The target was a Roadblock/LAMTOR2 domain-containing protein from Heterotrichida.

Target sequence: MASLQQYVENCGRWLDAVTLIISDNNGVEIASWGDKIEDLQLACAIFQSSVDNLGKLTIGKGKSLTLRFGSKILIQQNLNSIYATVVLPVDGSIGKVFTNFEKLEKDLKPLIDLISSREN

Starting nanobody, numbered sequentially along the chain: QVQLQESGGGLVQAGGSLRLSCAVSGITISDYRMYWYRQAPGKQRELVAIIFIAGPTNYADSAKGRFTISRDNTKNTVYLQMDNLKPEDTAVYYCNAKDSYSDYWGQGTQVTVSS

Every structure and outcome here came from comparing computed models of the complex, not from measurement.

## Candidate 1

The first edits to the binder were p.Ala54Lys and p.Tyr59Ile, both in CDR2. Ala54 lay against target Lys103 and hydrogen-bonded through its backbone to target Asp107, while Tyr59 had no consistent partner.

In this binder, the pair was predicted to reduce binding sharply, and no reliable complex emerged. A lysine beside target Lys103 may have brought charge repulsion. The starting design remained the parent.

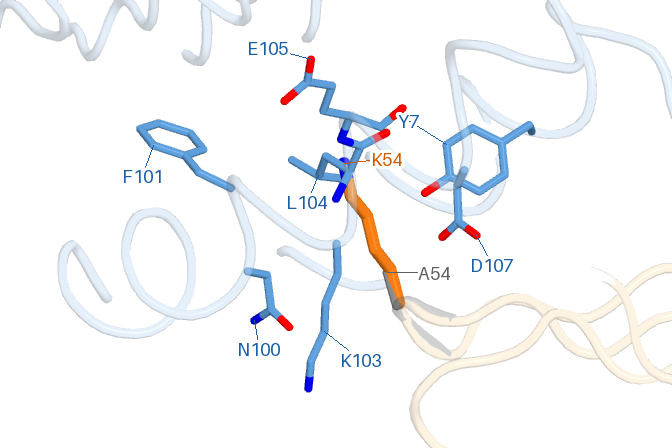
p.Ala54Lys overlaid on the parent's pose, with the old side chain gray, the new one orange, and target residues including Lys103 and Asp107 blue. The close-ups each come from a single predicted structure, whose polar contacts are dashed; a bond that most other predictions lack is treated as absent in the text.

## Candidate 2

Next came p.Phe52His and p.Ala54Phe. Phe52 rested against target Ala2, Tyr7 and Asp107, and Ala54 against target Lys103.

The edits rendered the modelled binder far less sticky, with no dependable placement. Histidine may have been too polar at 52, or phenylalanine too bulky at 54.

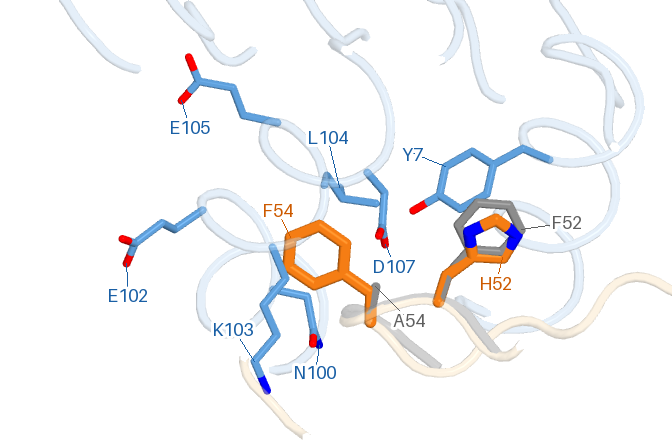
p.Ala54Phe and p.Phe52His overlaid on the parent's pose near target Tyr7, Lys103 and Asp107.

## Candidate 3

This candidate combined p.Ala54Leu and p.Pro56Ile. Ala54 touched target Lys103 and Asp107, while Pro56 sat against target Tyr7, Asn10 and Cys11.

Predicted binding afterward was much stronger, and this became the parent. Both positions kept their contacts and reached target Trp14, with Leu54 also meeting target Asn100. Binder Asn58 gained hydrogen bonds to target Asn10 and the Ser3 backbone, while Phe52 lost target Ala2. The larger aliphatic side chains probably filled space around the tryptophan, burying more nonpolar surface.

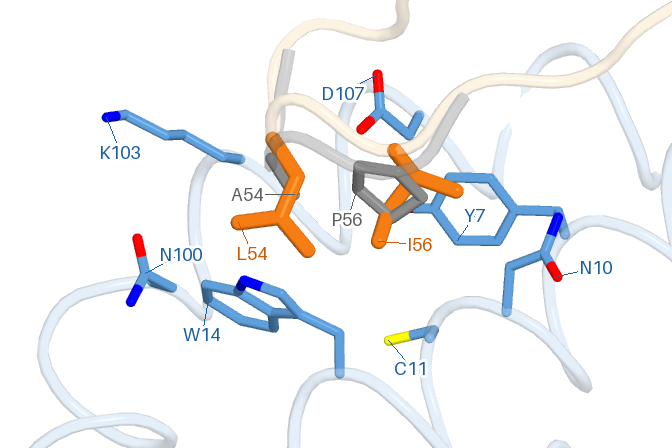
p.Ala54Leu and p.Pro56Ile with target Tyr7, Cys11, Trp14 and Asn100.

## Candidate 4

The edits were p.Arg33Ile in CDR1 and p.Ile53Val. Arg33 touched target Pro110, and Ile53 lay along target Lys103 and Lys106, its backbone bonded to Asp107.

Together they were predicted to boost binding, and both were carried forward. Ile33 and Val53 kept those contacts and added packing against target Asp107. Binder Asp31 gained a salt bridge to target Lys106, although binder residues 56 to 58 lost some contacts. Removing a positive charge near the target's lysines plausibly let CDR1 settle closer.

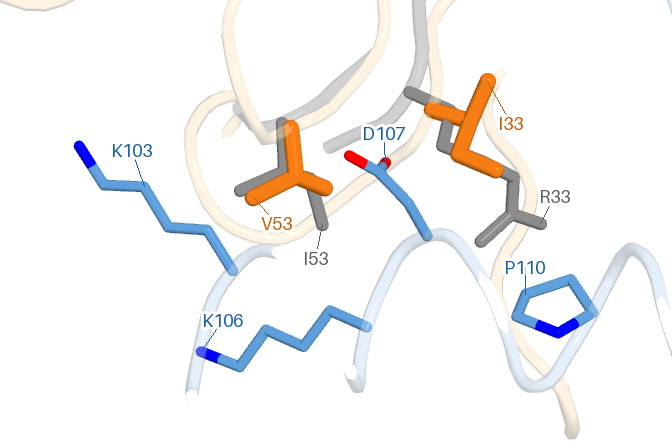
p.Ile53Val and p.Arg33Ile with target Lys103, Lys106, Asp107 and Pro110.

## Candidate 5

Here p.Phe52Leu came with p.Ile56Val and p.Asp99Glu. Phe52 now contacted target Tyr7, Asp107 and Leu111, Ile56 met target Asn10 and Cys11, and Asp99 grazed target Pro110.

The set left the binder far less sticky in the prediction, without a credible pose. Although conservative on paper, the edits removed a ring at 52 and shortened 56, which probably loosened the packing.

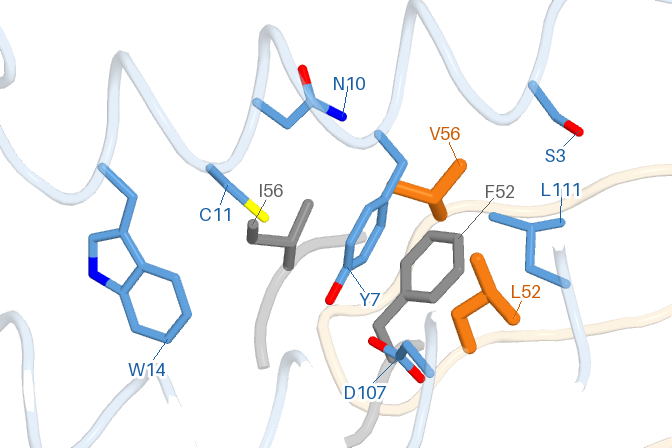
p.Phe52Leu and p.Ile56Val with target Tyr7, Asn10, Cys11 and Leu111.

## Candidate 6

This one paired p.Phe52Met with p.Val53Thr. Phe52 sat among target Tyr7, Asp107 and Leu111, and Val53 against target Lys103, Lys106 and Asp107.

Computed binding after these edits was far weaker, and the pose was uncertain. Flexible methionine may have replaced a flat ring poorly, while threonine put a hydroxyl where valine had offered a methyl.

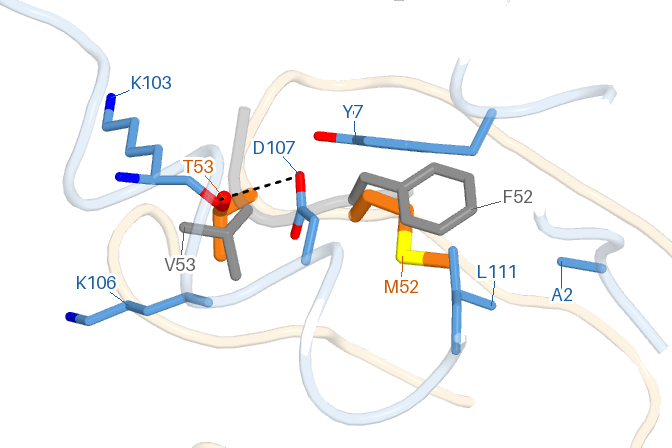
p.Val53Thr and p.Phe52Met with target Tyr7, Lys103, Lys106 and Asp107.

## Candidate 7

The edits p.Ile33Thr and p.Leu54Tyr followed. Ile33 touched target Asp107 and Pro110, and Leu54 nestled against target Trp14, Asn100 and Lys103.

In this binder, they were expected to reduce binding greatly, and no convincing complex formed. Tyrosine, like phenylalanine earlier, may not have fitted at 54, though the more polar residue at 33 could also have contributed.

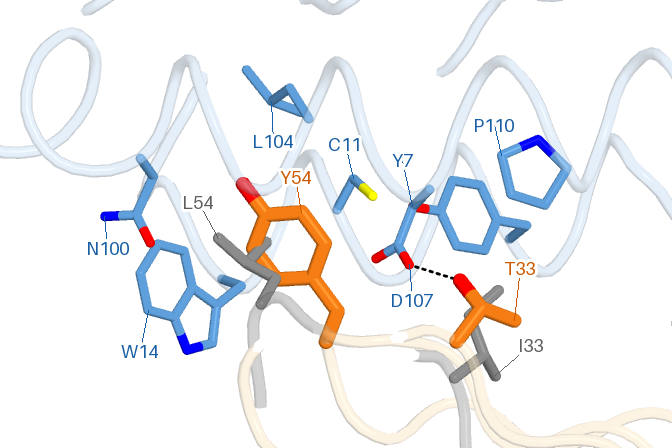
p.Leu54Tyr and p.Ile33Thr with target Trp14, Asn100, Asp107 and Pro110.

## Candidate 8

This candidate carried p.Ile50Phe and p.Asn58Ile. Ile50 contacted target Ala2, while Asn58 brushed target Met1, Ala2, Gln6 and Asn10.

The pair made the modelled binder much less sticky. Phe50 only skimmed target Ser3, whereas Ile58 packed against target Gln6 and Tyr7, and binder Ile56 regained that tyrosine. The added packing apparently could not offset losing the fit at 50 or the polar amide at 58.

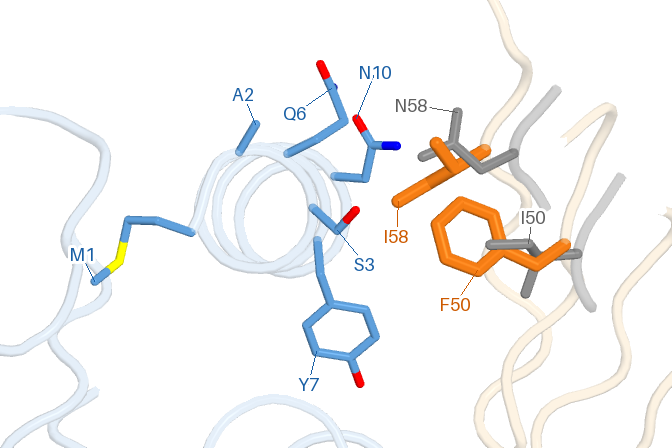
p.Asn58Ile and p.Ile50Phe with target Ala2, Ser3, Gln6 and Tyr7.

## Candidate 9

The edits were p.Phe52Tyr, p.Leu54Ile and, in CDR3, p.Ser100Arg. Phe52 touched target Tyr7, Asp107 and Leu111, and Leu54 touched target Trp14, Asn100 and Lys103. Binder Ser100 hydrogen-bonded to target Asp113.

Predicted binding was stronger, making this the new parent. Arg100 formed a salt bridge with target Asp113, despite lying near the target's positive Lys109. Ile54 and Ile56 both picked up target Tyr7, while Tyr52 lost target Leu111 and Ile33 lost target Pro110. The charge pair, the rearranged packing or both could explain the gain.

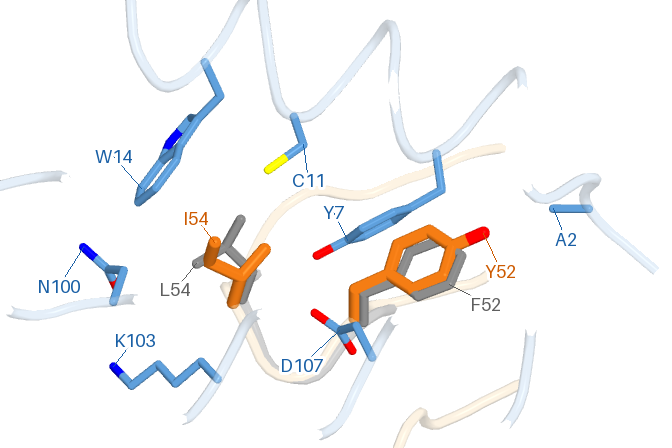
p.Leu54Ile and p.Phe52Tyr with target Tyr7, Trp14, Lys103 and Asp107.

## Candidate 10

Next were p.Val53His, p.Ile54Asp and p.Asn58His. Val53 and Ile54 both held target Asp107 through their backbones, with Ile54 also against target Tyr7 and Trp14. Asn58 lightly touched target Gln6 and Asn10.

The combination was predicted to cut binding severely, leaving no trustworthy pose. Aspartate at 54 was a likely cause, since it would place a negative charge among aromatic rings and near target Asp107.

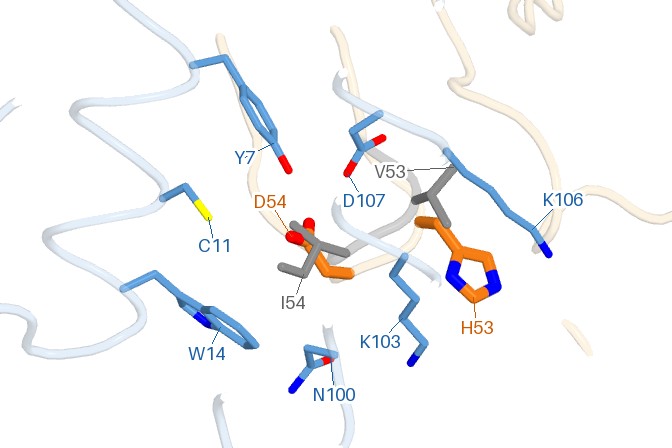
p.Ile54Asp and p.Val53His overlaid on the parent's pose near target Trp14, Lys106 and Asp107.

## Candidate 11

Here p.Ile33Lys accompanied p.Tyr52Ala. Both old residues leaned on target Asp107, and Tyr52 also met target Tyr7.

These edits rendered the binder far less sticky in the model, which could not place it reliably. Any attraction between lysine and target Asp107 presumably fell short of compensating for the missing ring.

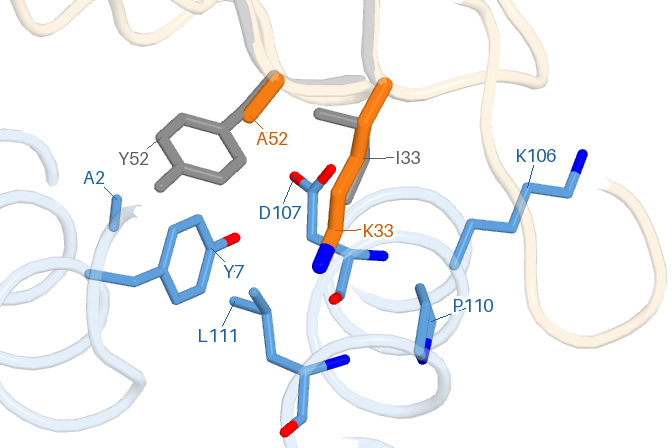
p.Tyr52Ala and p.Ile33Lys overlaid on the parent's pose near target Tyr7, Asp107 and Pro110.

## Candidate 12

This candidate joined p.Ile33Ser to the reversions p.Tyr52Phe and p.Arg100Ser. Ile33 contacted target Asp107, Tyr52 met target Tyr7 and Asp107, and Arg100 paired with target Asp113.

Binding afterward was computed to be much weaker. Ser33 hydrogen-bonded to target Asp107 and Phe52 recovered target Leu111, but Ser100 only grazed target Lys109, Pro110 and Asp113. Since Phe52 and Ser100 had served in earlier parents, the drop may have reflected lost packing at 33 on top of the lost salt bridge.

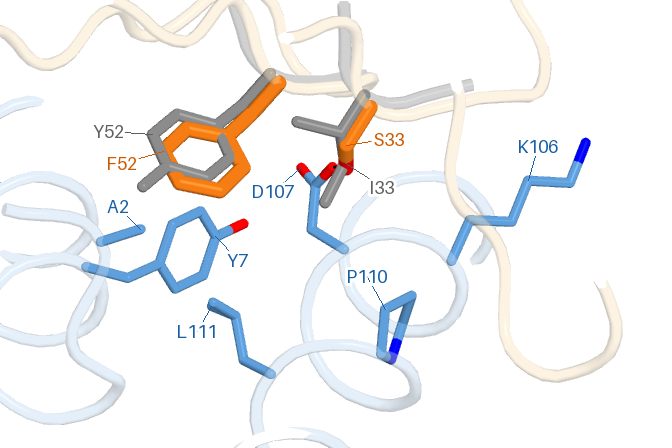
p.Tyr52Phe and p.Ile33Ser with target Tyr7, Asp107 and Leu111.

## Candidate 13

The edits were p.Tyr52Asn and p.Ile54Thr. Both old residues contacted target Tyr7 and Asp107, and Ile54 extended to target Trp14, Asn100 and Lys103.

In this binder, they reduced predicted binding drastically, with no settled pose. Smaller, polar side chains probably left the target's aromatic patch poorly covered.

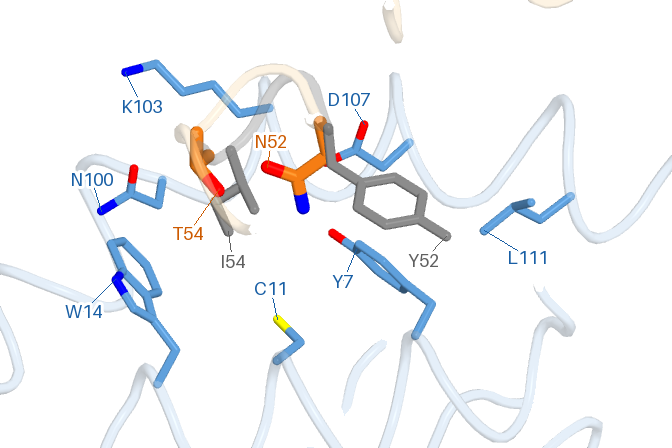
p.Ile54Thr and p.Tyr52Asn overlaid on the parent's pose near target Tyr7, Trp14 and Asp107.

## Candidate 14

This one combined p.Ile56Leu and p.Lys98Arg. Ile56 lay against target Tyr7, Asn10, Cys11 and Trp14, while Lys98 made no lasting contact.

The edits left the modelled binder about as sticky as before, so the parent stayed. Leu56 kept all those partners except target Tyr7, and Arg98 just reached target Leu114. Position 56 seemed to tolerate another aliphatic residue of equal size.

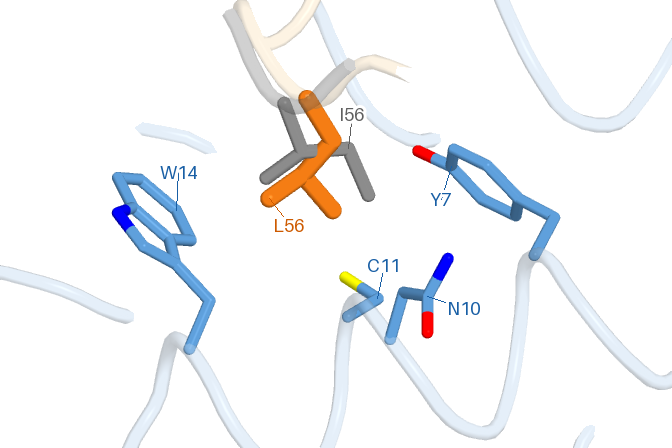
p.Ile56Leu with target Tyr7, Asn10, Cys11 and Trp14.

## Candidate 15

Next came p.Thr57Lys, p.Asn58Ile and p.Arg100His. Thr57 brushed target Asn10, Asn58 brushed target Gln6 and Asn10, and Arg100 bridged to target Asp113.

Predicted binding after these edits was far weaker. Lys57 found no stable partner, Ile58 met target Ala2 and Gln6, and His100 scarcely reached target Asp113. Isoleucine at 58 again accompanied a large loss, suggesting that this polar edge suited asparagine, though that edit was never isolated.

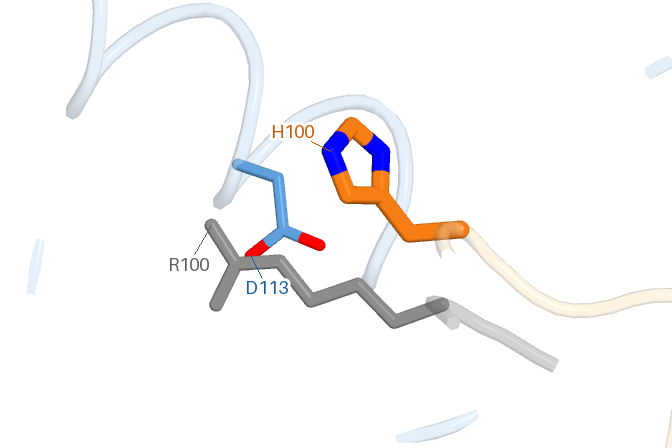
p.Arg100His beside target Asp113, with the parent overlaid on the new pose.

## Candidate 16

Here p.Arg100His was paired with p.Lys98Ile. Arg100 contacted target Lys109 and Asp113, whereas Lys98 had no regular partner.

The pair was predicted to leave binding essentially unaltered and was not kept. His100 retained both partners, hydrogen-bonding to target Asp113. Ile98 skimmed target Pro110, Leu114 and Arg118, and binder Asn58 gained a hydrogen bond to target Gln6. The salt bridge thus seemed replaceable, which pointed toward positions 57 and 58 for the previous candidate's loss.

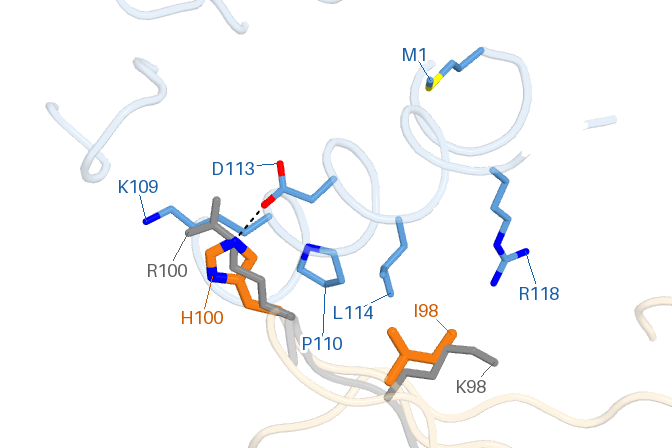
p.Arg100His and p.Lys98Ile with target Lys109, Asp113, Leu114 and Arg118.

## Candidate 17

The edits were p.Asp31Gly, p.Ile33His and p.Asn58Thr. Asp31 formed a salt bridge with target Lys106, Ile33 rested on target Asp107, and Asn58 grazed target Gln6 and Asn10.

They rendered the binder much less sticky in the prediction, and its placement was unresolved. Losing the charge pair while disturbing the neighboring packing may have loosened CDR1.

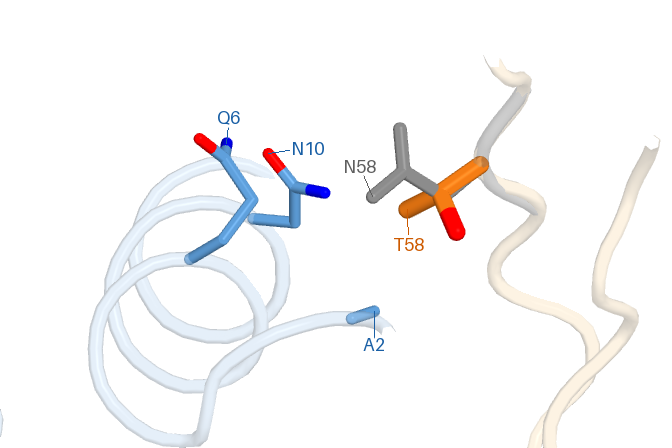
p.Asn58Thr overlaid on the parent's pose near target Ala2, Gln6 and Asn10.

## Candidate 18

This candidate carried p.Asp31Thr and p.Tyr52Ile. Asp31 paired with target Lys106, and Tyr52 lay against target Tyr7 and Asp107.

Modelled binding afterward was far weaker, with no well-defined complex. Threonine could not supply the negative charge, and branched isoleucine probably could not mimic a flat ring.

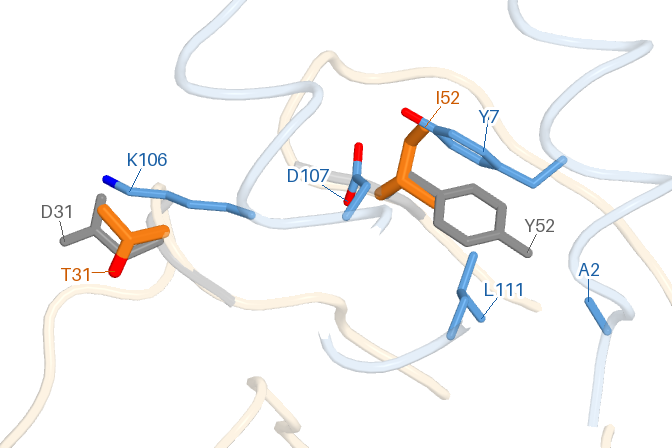
p.Tyr52Ile and p.Asp31Thr overlaid on the parent's pose near target Tyr7, Lys106 and Asp107.

## Candidate 19

The edits were p.Ile54Tyr and p.Arg100Asp. Ile54 sat among target Tyr7, Trp14, Asn100 and Lys103, while binder Arg100 bridged to target Asp113.

In this binder, they were predicted to reduce binding steeply, and no reliable pose remained. A ring at 54 may again have crowded the site, and aspartate would be expected to repel target Asp113.

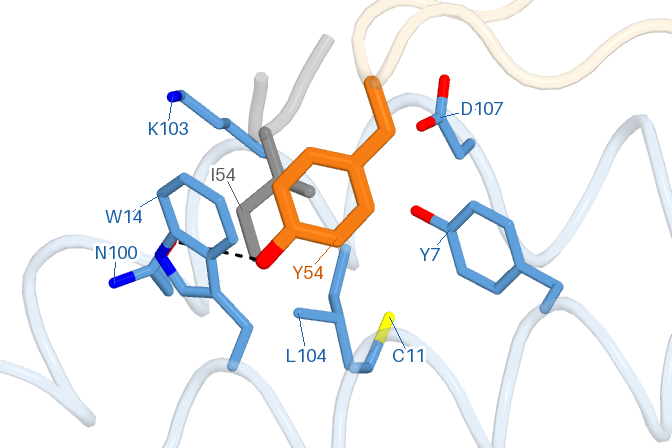
p.Ile54Tyr with target Tyr7, Trp14, Asn100 and Lys103.

## What the predictions favored

Candidate 9 was the best overall, with a confidently modelled interface and far stronger predicted binding than the start. It carried p.Arg33Ile, p.Phe52Tyr, p.Ile53Val, p.Ala54Ile, p.Pro56Ile and p.Ser100Arg.

Final sequence: QVQLQESGGGLVQAGGSLRLSCAVSGITISDYIMYWYRQAPGKQRELVAIIYVIGITNYADSAKGRFTISRDNTKNTVYLQMDNLKPEDTAVYYCNAKDRYSDYWGQGTQVTVSS

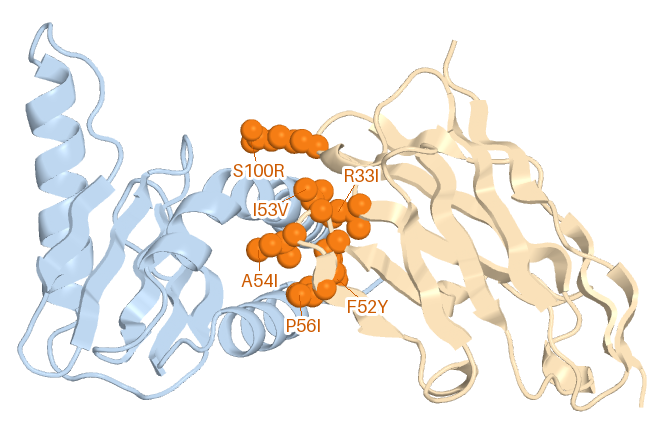
The final complex, with the target pale blue, the binder pale orange, and side chains that differ from the start as orange spheres.

Because edits always came in groups, the preferences at single positions are inferences. CDR2 carried most of the interface. The predictions favored tyrosine or phenylalanine at binder position 52, against target Tyr7 and Asp107, and isoleucine or leucine at 54 and 56, around target Trp14. Valine or isoleucine suited 53, with the backbones of 53 and 54 both hydrogen-bonding to target Asp107.

Around that core, they favored Asp31 opposite target Lys106, a nonpolar Ile33, and arginine or possibly histidine at 100 to engage target Asp113. Binder Ile50 and Asn58 were best left alone.

The predictions argued against aliphatic or smaller polar residues at 52, and against aromatic, polar or charged residues at 54. They also disfavored removing the acid at 31 or introducing one at 100.